Editing a nanobody against a periplasmic heavy metal sensor

The target was a periplasmic heavy metal sensor from a Balneolaceae bacterium, and the sequence used may represent only one domain of the protein.

Target sequence: MKRIAKTSLIVLLAALFSTQIFAQKRGNDDRRGDRNRPDRDRIQLLMNIPAEVRSDIHVSVFDEYLSLTDAQKKELIAVDQTFNTKMSEVRDEKVNRRKKGGMMKDLRDEHQQAIHKVLTKDQYSVYLEKREDIRYDIRQRLMAYSKEEG

The site considered here was almost entirely helical. It took in the target's stretch from V53 to I77, where acidic residues and lysines are interspersed with aliphatic side chains, and a segment near the C-terminus that includes R141, Y145 and E148.

The binder was a nanobody, a single antibody domain that typically recognizes its target through the loops CDR1, CDR2 and CDR3. Its residues are numbered sequentially along the chain, without an antibody numbering scheme.

Starting nanobody: QVQLQESGGGLVQAGGSLRLSCAASGRTRRVLTYGWFRQAPGKEREFVAAISRIFGDTKYVDSVKGRFTISRDNSKNTVYLEMNSLKPEDTAVYYCGAKKGILFLPGSEDEYDYWGQGTQVTVSS

All structures and binding outcomes described here were computed, and none was measured. Each variant was made from the best design so far and compared with it. At the outset this was the starting nanobody, which could not be placed on the target with confidence.

Variant 1. The edit I102G, in the binder's CDR3, made the modelled interface deteriorate. Glycine removes a branched hydrophobic side chain and gives the backbone more freedom, which can make a loop harder to order. Neither this variant nor its parent had a dependable position on the target, however, so no particular contact could be blamed. The starting design was retained.

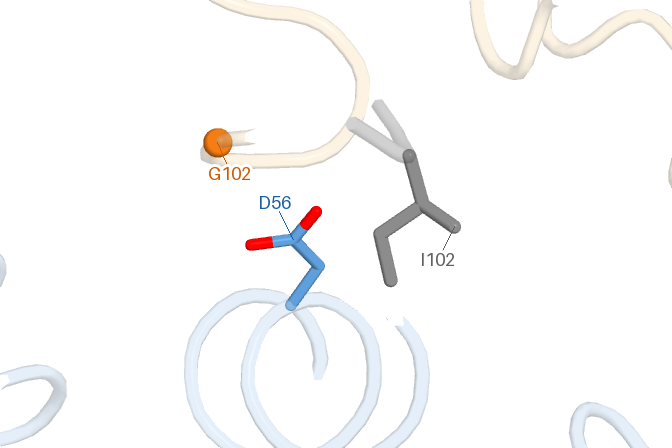
I102G near the target's D56, with the old binder laid onto the new pose, the old side chain in gray, the new residue in orange and the target in blue. In every panel, a dashed line is a polar contact in that particular model; some don't hold up in repeat predictions, and the text doesn't count them.

Variant 2. With R53Y and F55V made together in CDR2, the modelled interface deteriorated. The first edit exchanged a positive charge for an aromatic ring, and the second exchanged a ring for a small branched side chain. The binding geometry remained uncertain, leaving the result unexplained and the effects of the two edits inseparable. Neither was kept.

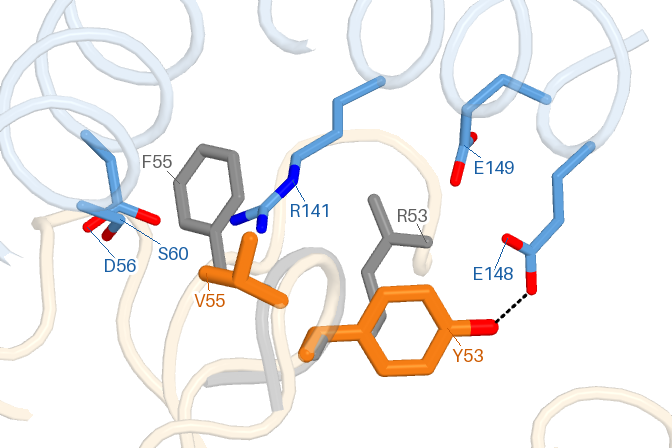
R53Y and F55V with the target's D56, S60, R141, E148 and E149, the old binder laid onto the new pose.

Variant 3. The same CDR2 positions received R53F and F55L, and the modelled interface deteriorated relative to the starting design. Leucine preserves more of phenylalanine's bulk than valine does, but this pair also gave no reliable placement. Like the previous pair, it removed both the charge at 53 and the ring at 55, and either loss might have mattered. Both edits were discarded.

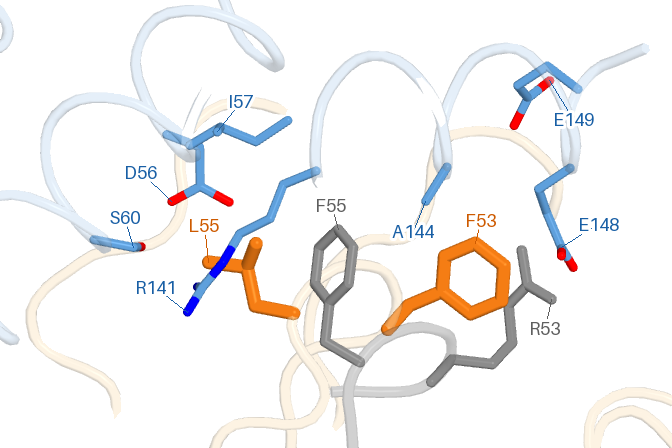
R53F and F55L with target residues including D56, I57, R141, E148 and E149.

Variant 4. In CDR1, R29F led to a deterioration of the modelled interface. A long, positively charged side chain gave way to a hydrophobic ring, an exchange that might be unhelpful against a site rich in acidic residues. With no trustworthy complex before or after the edit, that idea could not be checked against contacts. The binder kept R29.

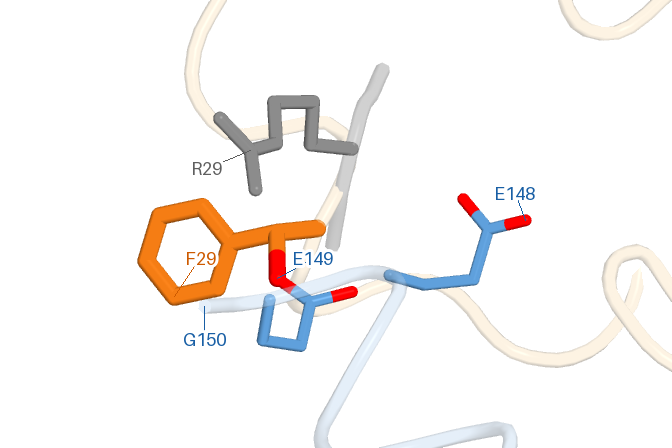
R29F with the target's E148, E149 and G150.

Variant 5. Two CDR3 edits, I102V and F104V, were combined, and the modelled interface improved. The nanobody now took up a defined position, in which V104 rested against the target's D56 and S60 while V102 just grazed D56. Valine is compact and branches close to the backbone, so it may have let the loop approach the helix more closely while still offering a surface for packing. Neither edit was tested alone in the starting design, so the credit belonged to the pair. This variant became the best design so far.

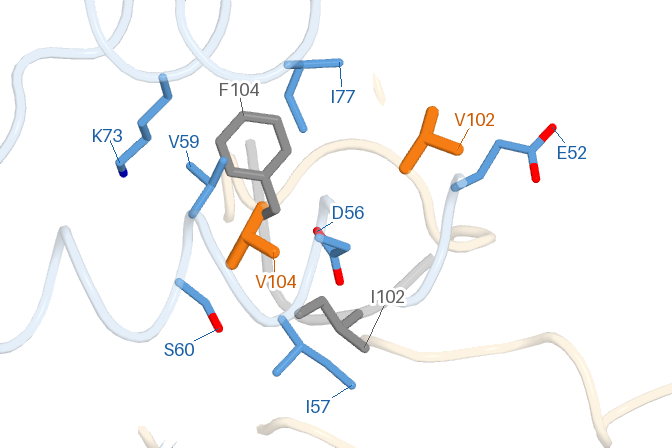
I102V and F104V with target residues including D56, V59, S60 and K73.

Variant 6. The modelled interface deteriorated when D57W was introduced into CDR2. The binder's D57 had occupied a mixed electrostatic environment, forming a salt bridge with the target's R141 while lying close to the like charge of E64. Tryptophan removed the potential repulsion, but it also gave up the salt bridge and added considerable bulk, and the complex was no longer well defined. The pairing with R141 may have been worth more than relief from E64. D57 stayed.

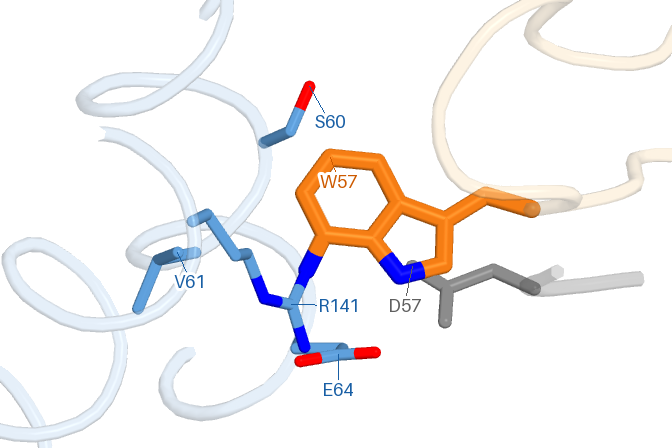
D57W with the target's S60, V61, E64 and R141.

Variant 7. V102F, in CDR3, caused the modelled interface to deteriorate. The valine had made only glancing contact with the target's D56, which might suggest room for a larger residue, yet with phenylalanine the nanobody lost its settled position. A light contact does not necessarily mark a cavity, and the rigid ring may have been difficult to accommodate beside the helix. The valine was kept.

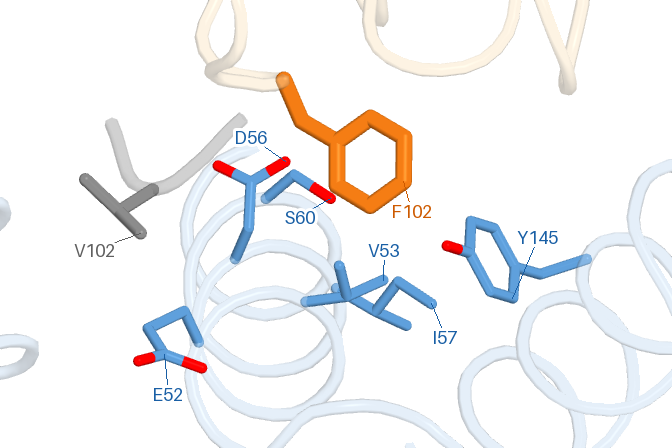
V102F with target residues including V53, D56, I57 and S60, the variant laid onto the earlier design's pose.

Variant 8. Farther along CDR3, P106Y improved the modelled interface. Proline had made no consistent contact with the target, whereas tyrosine brushed against its K73. Elsewhere, the binder's I54 lost its packing against the target's A144. So light a new contact does not readily explain the gain. An aromatic ring can lie along the hydrocarbon portion of a lysine, but releasing proline's constraint on the backbone may also have helped the loop fit. The best design so far now carried I102V, F104V and P106Y.

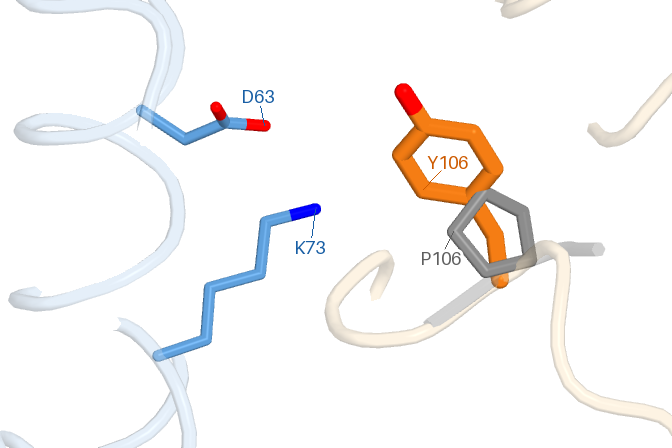
P106Y with the target's D63 and K73.

Variant 9. After the CDR2 edit F55Q, the modelled interface deteriorated sharply. The binder's F55 had packed against the target's I57, R141 and A144, bridging the two helical segments of the site. A phenyl ring suits such a surface because it can cover aliphatic groups and lie against an arginine. Glutamine is polar and flexible and probably could not replace that packing, and the variant had no dependable binding geometry. The edit was dropped.

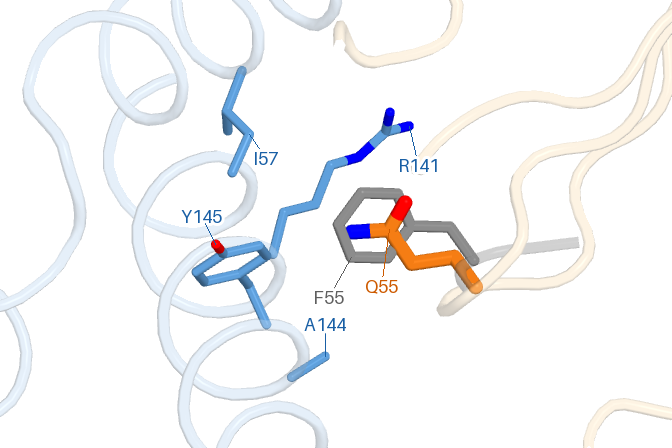
F55Q with the target's I57, R141, A144 and Y145.

Variant 10. Trimming CDR3 with V104A made the modelled interface deteriorate. In the best design so far, V104 lay against the target's S60 and K73. Alanine lacks valine's branching methyl groups, and with it the placement of the nanobody became uncertain. The side chain at 104 therefore seemed to supply useful packing, and smallness alone was not enough. V104 was retained.

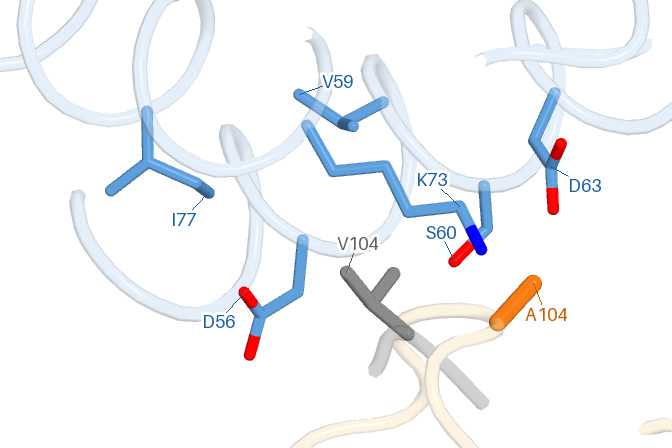
V104A with target residues including D56, V59, S60, K73 and I77.

Variant 11. F55D, in CDR2, produced a large deterioration in the modelled interface. An aspartate could in principle pair with the target's R141, but the phenylalanine it replaced had also covered the nonpolar I57 and A144, and no convincing complex emerged. A short, charged side chain is poorly suited to that surface and costly to take out of water. Together with the glutamine result, this suggested that position 55 needed hydrophobic contact more than a polar partner for the arginine. F55 remained.

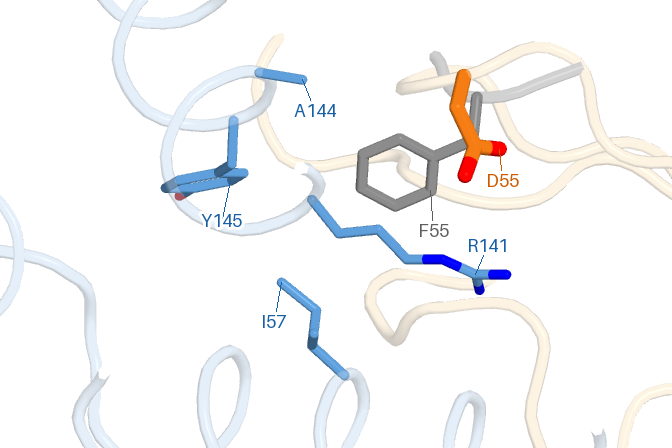
F55D with the target's I57, R141, A144 and Y145.

Variant 12. The CDR3 edit Y106F left the modelled interface essentially unchanged. Phenylalanine skimmed the target's K73 just as tyrosine had. Since the two residues differ only by a hydroxyl group, that group apparently contributed little in this arrangement. Any benefit at 106 more likely came from the ring or from the absence of proline. The best design so far kept its tyrosine.

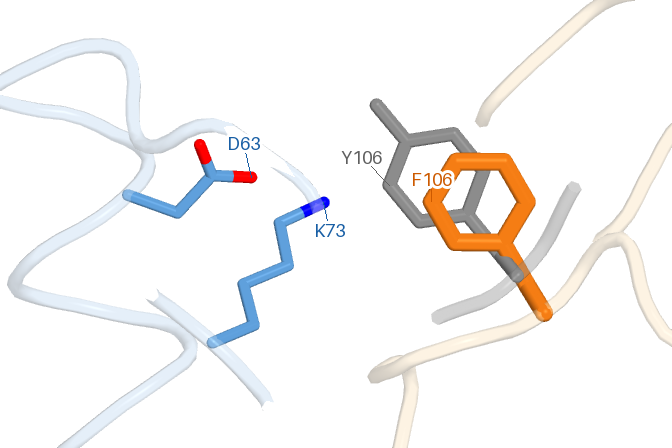
Y106F with the target's D63 and K73.

Variant 13. When F55L was made on its own in CDR2, the modelled interface deteriorated. Leucine still packed against the target's A144, but it lost the contacts that phenylalanine had made with I57 and R141. The setback was smaller than with glutamine or aspartate, and the complex stayed well defined. Leucine thus appeared to do part of the job, while lacking the reach and flat face of the ring. It was not adopted.

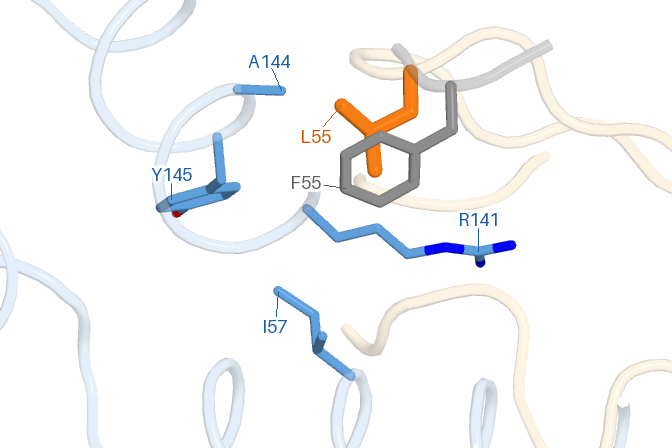
F55L with the target's I57, R141, A144 and Y145.

Variant 14. Enlarging both CDR3 valines, through V102F and V104F, made the modelled interface deteriorate. By this stage V102 sat against the target's D56, and V104 against S60 and K73. With both rings present, the nanobody could no longer be positioned reliably, perhaps because the loop was too bulky to lie close to the target. V102F had already been unfavorable alone, so this result did not establish a separate penalty for V104F. Both valines stayed.

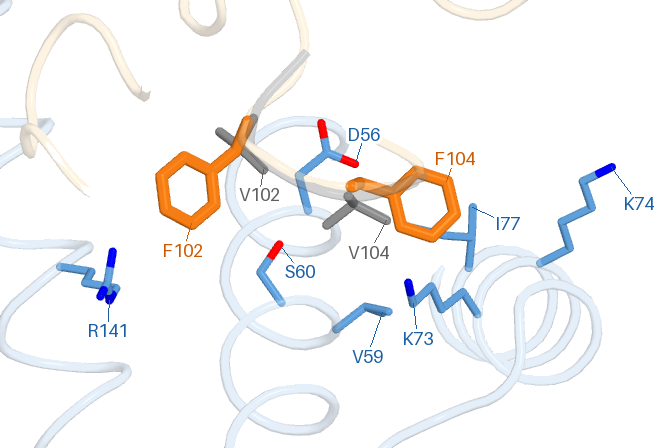
V102F and V104F with target residues including D56, V59, S60, K73 and I77.

Variant 15. With F55I in CDR2, the modelled interface deteriorated markedly. The phenylalanine's packing against the target's I57, R141 and A144 gave way to an uncertain complex. Isoleucine is the same size as leucine and similarly hydrophobic, yet it fared worse, possibly because its branch next to the backbone suited the loop or the target surface poorly. Shape seemed to matter here as well as hydrophobicity, and F55 was kept.

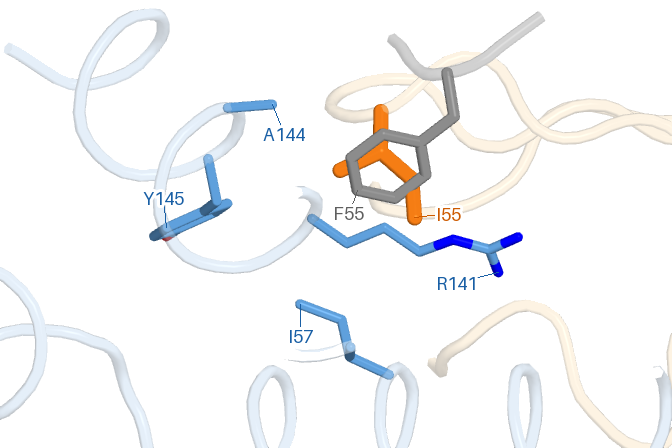
F55I with the target's I57, R141, A144 and Y145.

Variant 16. The edit G107S, in CDR3, greatly improved the modelled interface. Glycine had made no persistent contact, whereas serine hydrogen-bonded to the target's D70 through both its backbone and its side chain. A small hydroxyl-bearing residue is a good partner for an aspartate, and it may also have steadied the loop. The whole nanobody shifted as well. The binder's L103 gained a backbone hydrogen bond to the target's D56, and the binder's K59 exchanged its salt bridge with E64 for one with D63, though it came close to the like charge of K73. The binder's R53 lost a salt bridge with E149, and its I54 stopped packing against E148. The gain probably reflected this rearrangement along with the new bonds to D70, and the edit was kept.

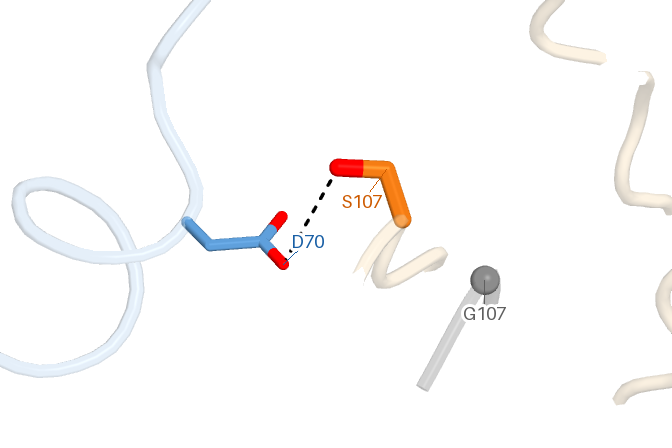
G107S with the target's D70.

Variant 16 was the best design overall, carrying I102V, F104V, P106Y and G107S, all in CDR3. Its modelled interface was far better than that of the starting nanobody and was predicted with confidence, although whether it really binds remains unknown.

Final nanobody: QVQLQESGGGLVQAGGSLRLSCAASGRTRRVLTYGWFRQAPGKEREFVAAISRIFGDTKYVDSVKGRFTISRDNSKNTVYLEMNSLKPEDTAVYYCGAKKGVLVLYSSEDEYDYWGQGTQVTVSS

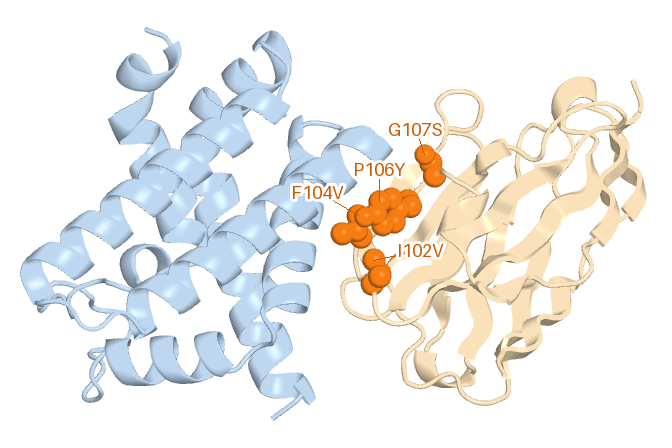
The whole final complex, with the target in pale blue, the binder in pale orange and the side chains that differ from the start as orange spheres.

Against this target, the predictions favored a CDR3 that lay close to the surface and made extensive use of its backbone. In the final model, the binder's L103 bonded through its backbone to the target's D56, L105 to K73, and S107 and S108 to D70. Side chains completed the fit: L103 rested on D56, V104 on D56, V59 and K73, and Y106 on D70, K73 and K74, while E111 formed a salt bridge with K74. The favored choices were compact valines at 102 and 104, an aromatic residue in place of proline at 106, and serine at 107 to engage D70.

In CDR2, the predictions favored phenylalanine at 55, which in the final model lay against the target's I57 and R141, beside the binder's I54 on Y145. Charged partners flanked this packing, with the binder's D57 paired to the target's R141 and its K59 to D63, each tolerating a like charge nearby. The changes to avoid, according to the predictions, were polar or aliphatic replacements for the ring at 55, tryptophan in place of the aspartate at 57, glycine or phenylalanine at 102, and shortening the valine at 104 to alanine.